Interviewer: A phenylalanine on one of the target's helices sits among the binder's hydrophobic side chains. The target is a DUF4258 domain-containing protein from Spirosomataceae: MANRSHFKFSTHALEQMFIREISAEEIMEVIYDPDAIYKEENEHLIYQKVLTRNGADFLYRVFVNPDKIPNLIKTAYRTSKINKYL

The starting binder is a nanobody: QVQLQESGGGLVQAGGSLRLSCAASEHTFSIFFMGWFRQAPGKEREFVAAISWSDGTTYYADSVKGRFTISRDNAKRTQYLQMSSLKPEDTAVYYCAALVLSGSGSLRGVIVYWGQGTQVTVSS

The two are predicted to dock like this:
């Protein structure tokens, strides 16, 4: 059974996926096989993973509100500044 | 590269309706989402609506909820935006967008193709 039903994209996350060219598949790879997860002060979660895009590595960071059912993906981005978040 | 062919823009009086269409004629790419953004003069391009290609889940900006309906026809690789109760504030160039998996060989990537835009003008 696919686990996509456990997560829902917010409208803002969807907009950012278009603007930043991030797929649902990349986001789900980060969520289901993260390199790290940390908890923000408000108990929201940041899932992160290094993925390769066009031959270069980027750290993908996916922001999740776990208080929603299904869990709400708030936004996502990628950055080449990988060491900043290790 | 996905070729996006928009249609349905035009001039309409406030309270009127228009239906936008956008077809993705390129068949070598997998569509994840299709959607619409709009840009009024002097403003940044803003999200309007999107639809998931696999399951049909829809997403709307708050400013258009209840007035606009997005739909898809997977066989025609076409999305539609039914716009109702139009307001002068809806005046903008509307851009079809497709979030796709593209590329072949050793590198594949997620990209967005944008249409050329279609003008929607709502007169008061």
């Amino acid at each position: 059974m696919a686990n996509r039903s456990h997560f829902k994209f917010s409208t803002h996350a969807l907009e950012q996926m278009f603007i930043r060219e991030i797929s649902a598949e990349e986001i789900m790879e980060v969520i289901y096989d993260p390199d790290a997860i940390y908890k923000e002060e408000n108990e929201h979660l940041i899932y992160q993973k290094v993925l390769t895009r066009n031959g270069a590595d980027f750290l993908y960071r996916v922001f999740v509100n776990p208080d929603k059912i299904p869990n709400l993906i708030k936004t996502a981005y990628r950055t080449s500044k990988i060491n900043k978040y290790l | 590269q996905v070729q996006l062919q928009e249609s349905g823009g035009g001039l309409v009086q406030a309270g009127g309706s228009l239906r936008l269409s956008c077809a993705a004629s390129e068949h070598t790419f997998s569509i994840f989402f299709m959607g619409w953004f709009r840009q009024a003069p002097g403003k940044e391009r803003e999200f309007v609506a999107a639809i998931s290609w696999s399951d049909g889940t829809t997403y709307y900006a708050d400013s258009v909820k209840g007035r606009f309906t997005i739909s898809r026809d997977n066989a025609k690789r076409t999305q539609y935006l039914q716009m109702s109760s139009l307001k002068p504030e809806d005046t903008a160039v509307y851009y079809c967008a497709a979030l796709v998996l593209s590329g072949s060989g050793s590198l594949r990537g997620v990209i967005v193709y944008w249409g050329q835009g279609t003008q929607v003008t709502v007169s008061s």

How do they meet?

Designer: That residue is target Phe18, numbering each chain sequentially. Binder Phe33, Phe37, Ala50, Ala97, Leu99 and Val112 surround it, while the CDR3 loop also covers target Glu21 to Ser23. All structures and binding changes here come from a model's assessment of each interface, not from measurement.

Interviewer: The first trial changes binder leucine 99 to arginine, valine 110 to glycine and valine 112 to serine. What happens?

Designer: Predicted binding is far weaker, with no reliable placement. These CDR3 residues originally cover target Met17, Phe18 and the adjoining loop, so lost hydrophobic packing is a plausible cause.

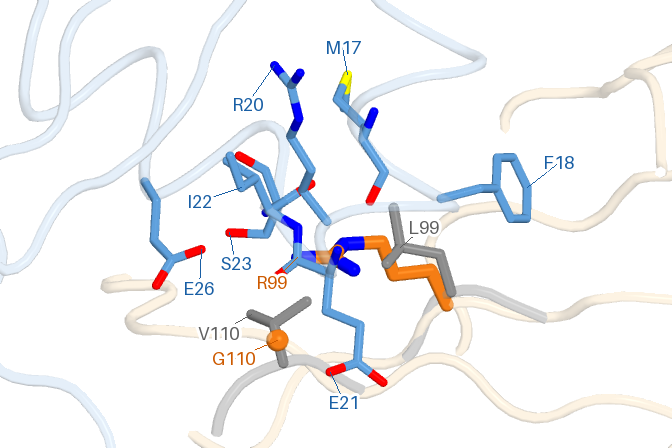
Leucine 99 to arginine and valine 110 to glycine on the earlier pose, old side chains gray and new orange, with target residues including Phe18 and Glu21 blue. The close-ups each come from a single predicted structure, whose polar contacts are dashed; the text counts only contacts that most of the models share.

Interviewer: And phenylalanine 32 to histidine with glycine 35 to valine, in CDR1?

Designer: The pair comes out far behind, without a dependable pose. Binder Phe32's packing against target Ser23 and Glu25 may suffer, or valine may not fit where glycine grazes target Phe18.

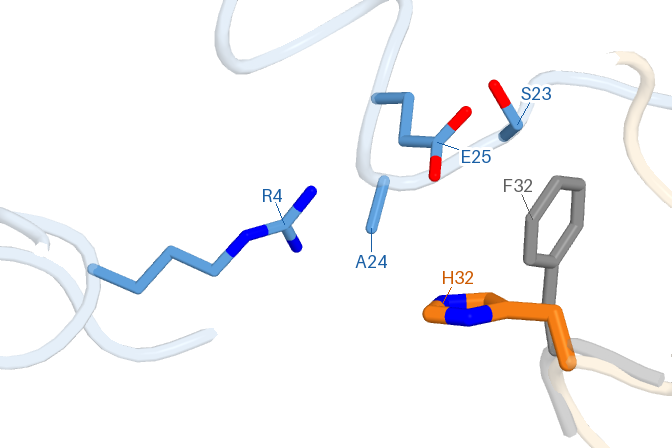
Phenylalanine 32 to histidine on the earlier pose, near target Ser23 and Glu25.

Interviewer: Glycine 35 to isoleucine, tyrosine 59 to arginine and leucine 107 to glutamate?

Designer: They are predicted to destabilize the complex greatly, leaving its geometry uncertain. Binder Tyr59, in CDR2, rests on target Phe9 and Leu14, probably poor company for a charge, though either other change could contribute.

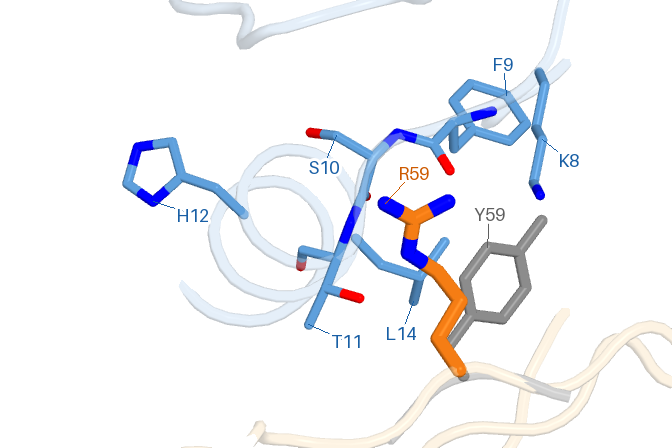
Tyrosine 59 to arginine on the earlier pose, near target Phe9 and Leu14.

Interviewer: What about valine 112 to tyrosine alone?

Designer: Predicted binding is about the same, so the start remains the current lead. The pose differs: tyrosine still touches target Phe18, but trades valine's contacts with target Glu21 for a hydrogen bond to the target's Ile22 backbone.

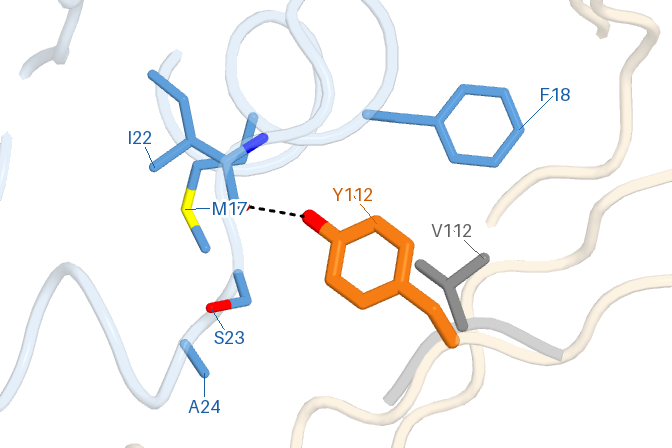
Valine 112 to tyrosine near target Phe18 and Ile22, with the old binder laid onto the new pose.

Interviewer: Phenylalanine 33 to valine with valine 112 to threonine?

Designer: That falls far behind, and the model cannot place it confidently. Binder Phe33 spans target Leu14, Met17 and Phe18, a reach valine probably lacks, but this trial alone cannot separate the changes.

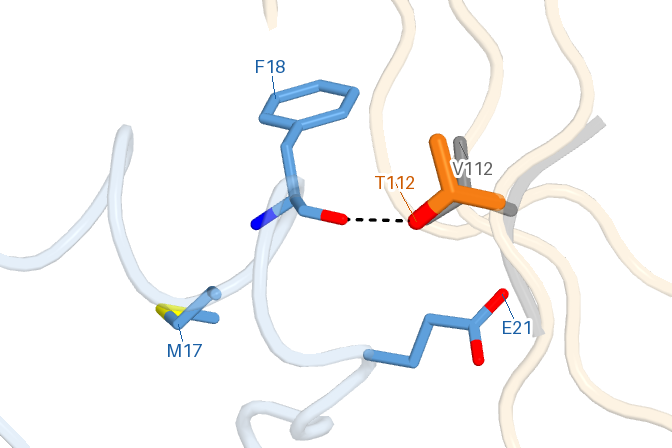
Valine 112 to threonine beside target Met17, Phe18 and Glu21.

Interviewer: Leucine 99 to phenylalanine, leucine 107 to glutamate and valine 112 to lysine?

Designer: Expected binding is much weaker, with no trustworthy pose. Extra bulk and charge may disrupt packing around target Phe18, and the leucine touching target Asn54 is gone too.

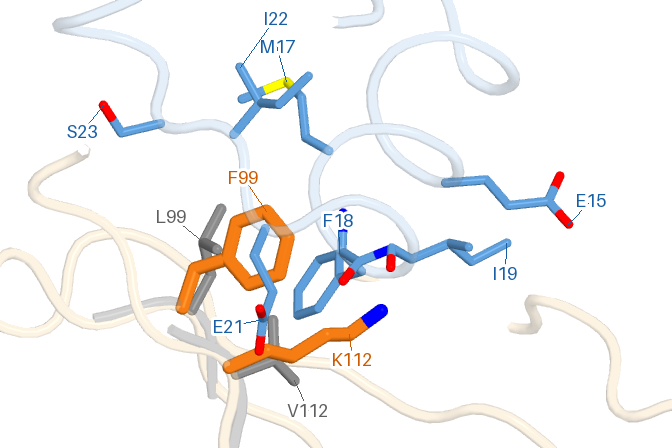
Leucine 99 to phenylalanine and valine 112 to lysine on the earlier pose, near target Phe18 and Glu21.

Interviewer: Methionine 34 to tryptophan and glycine 35 to alanine?

Designer: The prediction puts them far behind and leaves the arrangement unresolved. Both original residues only brush target Phe18, so contacts explain little; larger ones might disturb the nanobody's own packing.

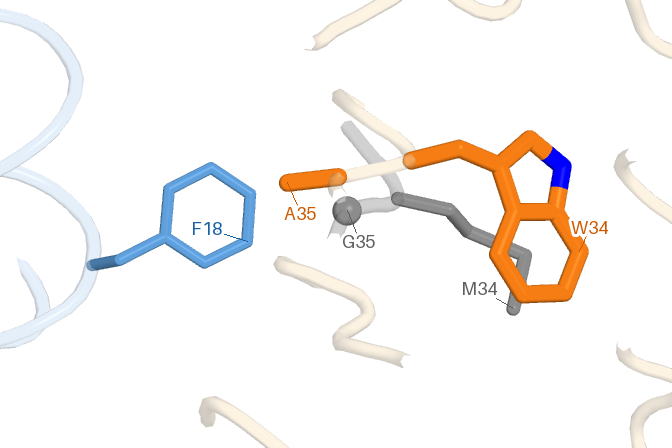
Methionine 34 to tryptophan and glycine 35 to alanine beside target Phe18.

Interviewer: Glycine 35 to glutamate with valine 110 to leucine?

Designer: Modelled binding is far weaker, again without a credible pose. Leucine may fit the target's loop poorly. Every replacement of binder Gly35 accompanies a large loss, suggesting little room there, though none is tested alone.

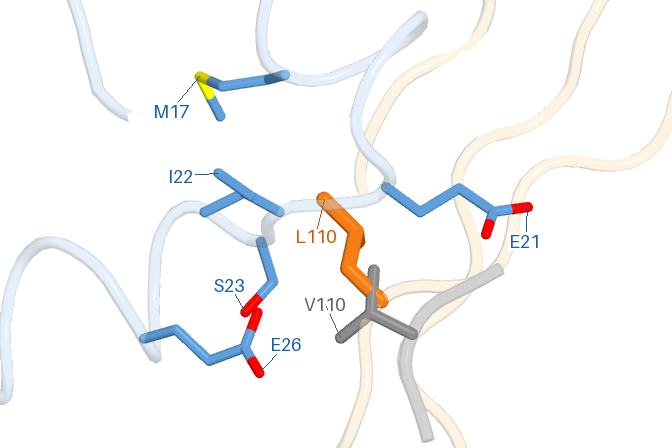
Valine 110 to leucine on the earlier pose, near target Glu21, Ile22 and Ser23.

Interviewer: And valine 112 to threonine by itself?

Designer: It is predicted to stabilize the complex greatly and becomes the current lead. Threonine, shaped like valine, keeps the packing on target Phe18 and the backbone bond to target Glu21. Its hydroxyl adds a hydrogen bond to Phe18's backbone, probably explaining the gain, and binder Phe37 now reaches target Ile19. This implicates the loss of binder Phe33 in the earlier pairing.

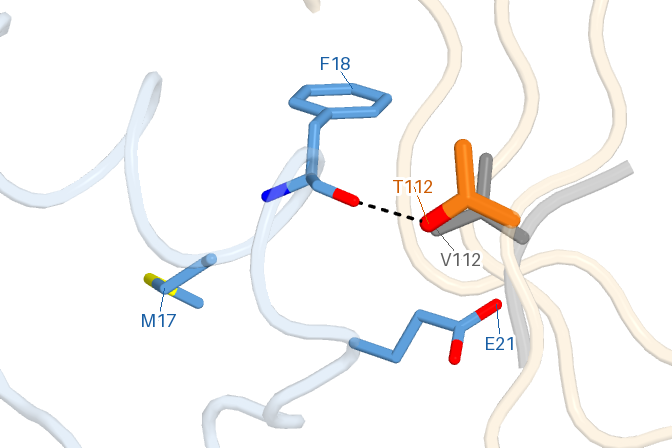
Valine 112 to threonine with target Met17, Phe18 and Glu21.

Interviewer: From there, phenylalanine 32 to glutamate and alanine 98 to isoleucine?

Designer: They come out ahead in the prediction, and both carry forward. Glutamate hydrogen bonds to the backbone of target Ala24 and Glu25, at a helix start, where exposed amides generally welcome negative charge. Binder Arg108 gains a salt bridge to that Glu25, while position 98 still hardly contacts the target.

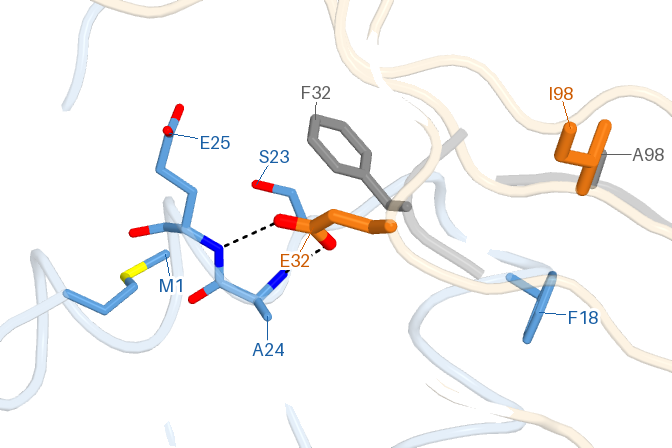
Phenylalanine 32 to glutamate and alanine 98 to isoleucine, with target Phe18, Ala24 and Glu25.

Interviewer: What if we return glutamate 32 to phenylalanine?

Designer: Predicted binding becomes far weaker. The ring touches target Ser23 but cannot make those hydrogen bonds, and binder Arg108 loses its salt bridge. This isolates glutamate's importance in the current lead.

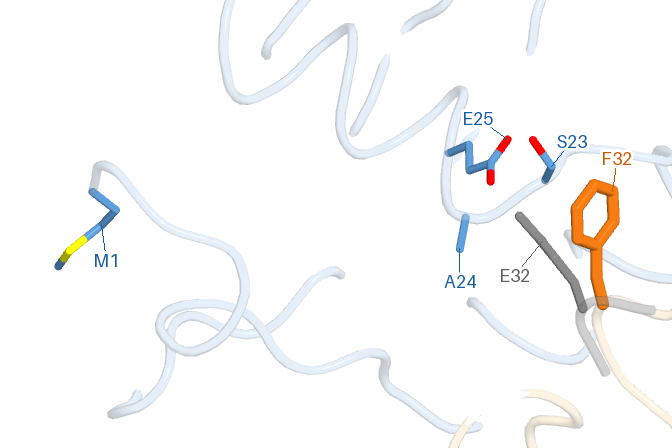
Glutamate 32 to phenylalanine beside target Ser23, Ala24 and Glu25.

Interviewer: Arginine 108 to leucine, valine 110 to isoleucine and threonine 112 to valine?

Designer: Together they are predicted to destabilize the complex. The salt bridge to target Glu25 disappears, as do hydrogen bonds to target Arg53 and the Phe18 backbone. Any of these losses could matter.

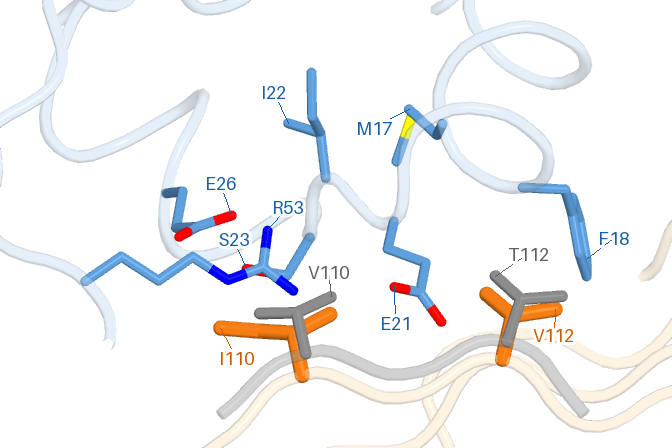
Valine 110 to isoleucine and threonine 112 to valine, with target Phe18, Glu21 and Arg53.

Interviewer: Glutamate 32 to aspartate with valine 110 to alanine?

Designer: The prediction is roughly level, so neither is kept. Aspartate still bonds to the target's Ala24 backbone, and alanine retains the backbone bond to target Arg53, which may be why shorter side chains suffice.

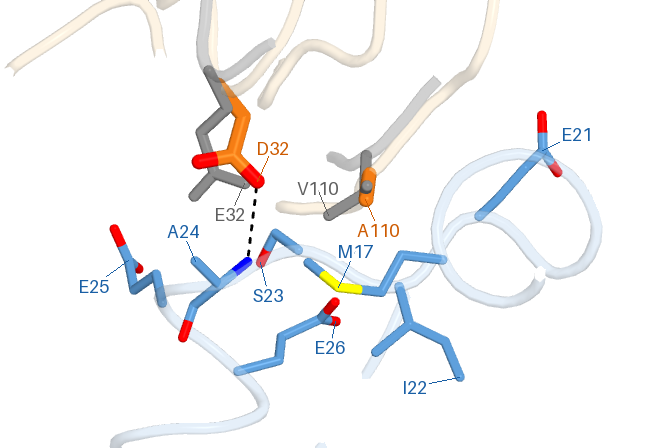
Glutamate 32 to aspartate and valine 110 to alanine, near target Ser23 and Ala24.

Interviewer: Leucine 107 to aspartate and valine 110 to aspartate?

Designer: Computed binding is weaker. Binder Asp107 bonds to the backbone of target Asn54 and Gly55, and binder Asp110 pairs with target Arg53. However, Asp110 also approaches the negative target Glu21, and binder Arg108 loses its salt bridge; those costs may outweigh the gains.

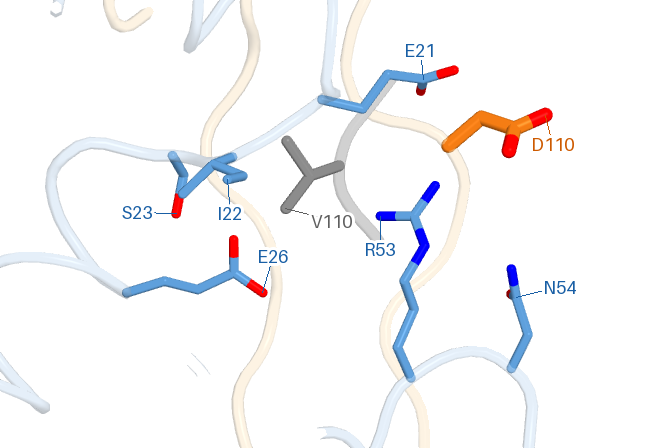
Valine 110 to aspartate near target Glu21 and Arg53.

Interviewer: Tyrosine 59 to leucine and leucine 101 to asparagine?

Designer: This variant comes out behind in the prediction. The new leucine still meets target Phe9 and Leu14, and asparagine replaces packing on target Glu25 with a hydrogen bond. The contacts offer no clear explanation.

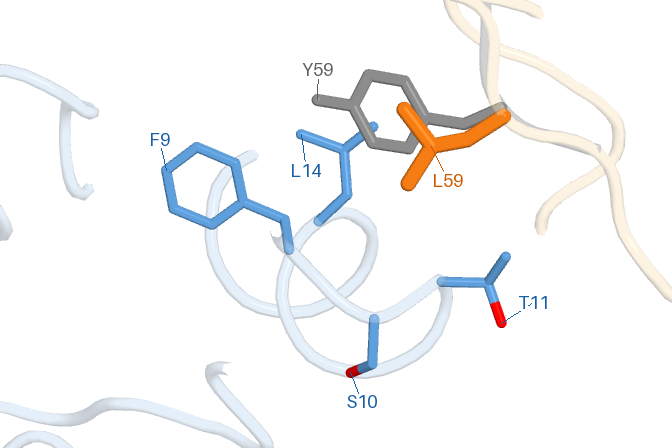
Tyrosine 59 to leucine beside target Phe9, Thr11 and Leu14.

Interviewer: Alanine 50 to tyrosine, in CDR2?

Designer: It is predicted to destabilize the complex severely. Tyrosine reaches beyond target Phe18 to Leu14 and Glu15, but binder Phe47 loses a hydrogen bond to that glutamate and binder Tyr59 leaves target Phe9. The ring probably crowds its neighbors.

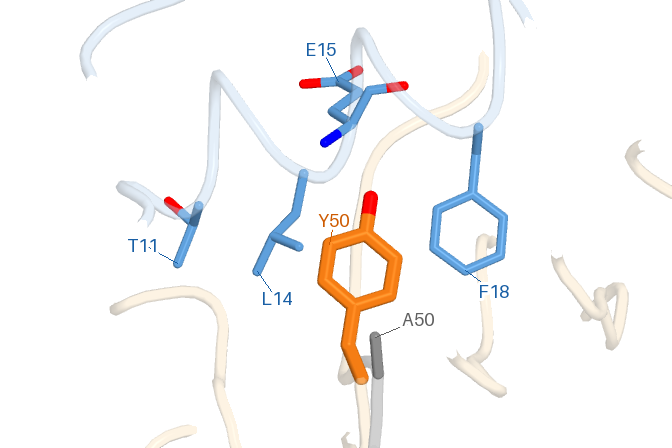
Alanine 50 to tyrosine beside target Leu14, Glu15 and Phe18.

Interviewer: Isoleucine 98 to alanine, valine 110 to alanine and isoleucine 111 to asparagine?

Designer: Predicted binding is stronger, and all three are kept. Binder Ala110 preserves the backbone bond to target Arg53, while positions 98 and 111 scarcely touch the target. Binder Arg108 adds a backbone bond to target Ser23 and packing on target Glu25. CDR3 may settle better, but no single change earns the credit.

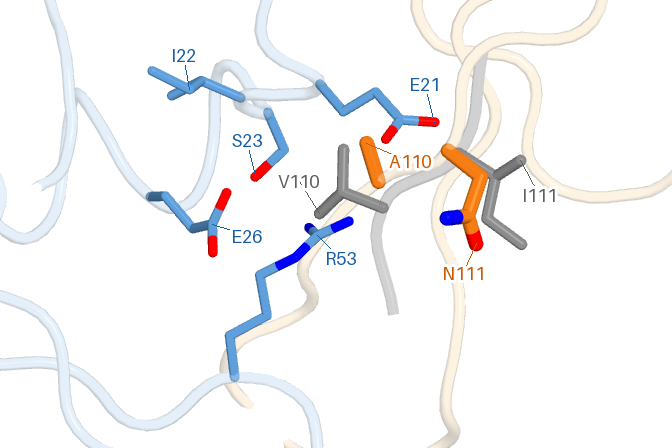
Valine 110 to alanine and isoleucine 111 to asparagine, near target Glu21, Ser23 and Arg53.

Interviewer: Which design is best overall?

Designer: The one carrying Glu32, Ala110, Asn111 and Thr112, with predicted binding far stronger than at the start: QVQLQESGGGLVQAGGSLRLSCAASEHTFSIEFMGWFRQAPGKEREFVAAISWSDGTTYYADSVKGRFTISRDNAKRTQYLQMSSLKPEDTAVYYCAALVLSGSGSLRGANTYWGQGTQVTVSS

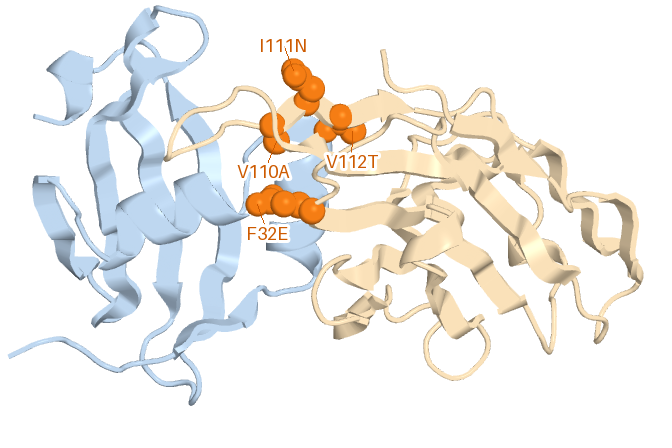
The final complex, target pale blue and binder pale orange, with side chains that differ from the start as orange spheres.

Interviewer: What does this target want from a binder?

Designer: The predictions favor a hydrophobic cradle around target Leu14, Met17 and Phe18, built from binder Phe33, Phe37, Tyr59 and Leu99, with small residues at 50 and probably 35. At its edges they favor side chains that bond to the target's backbone: threonine at binder position 112 and an acidic residue at 32. Binder Arg108 pairing with target Glu25 and a compact, uncharged residue at 110 also look useful, though neither is tested alone. They argue against bulk at binder position 50, shrinking Phe33 and, more tentatively, putting charge inside the cradle or an acid beside target Glu21.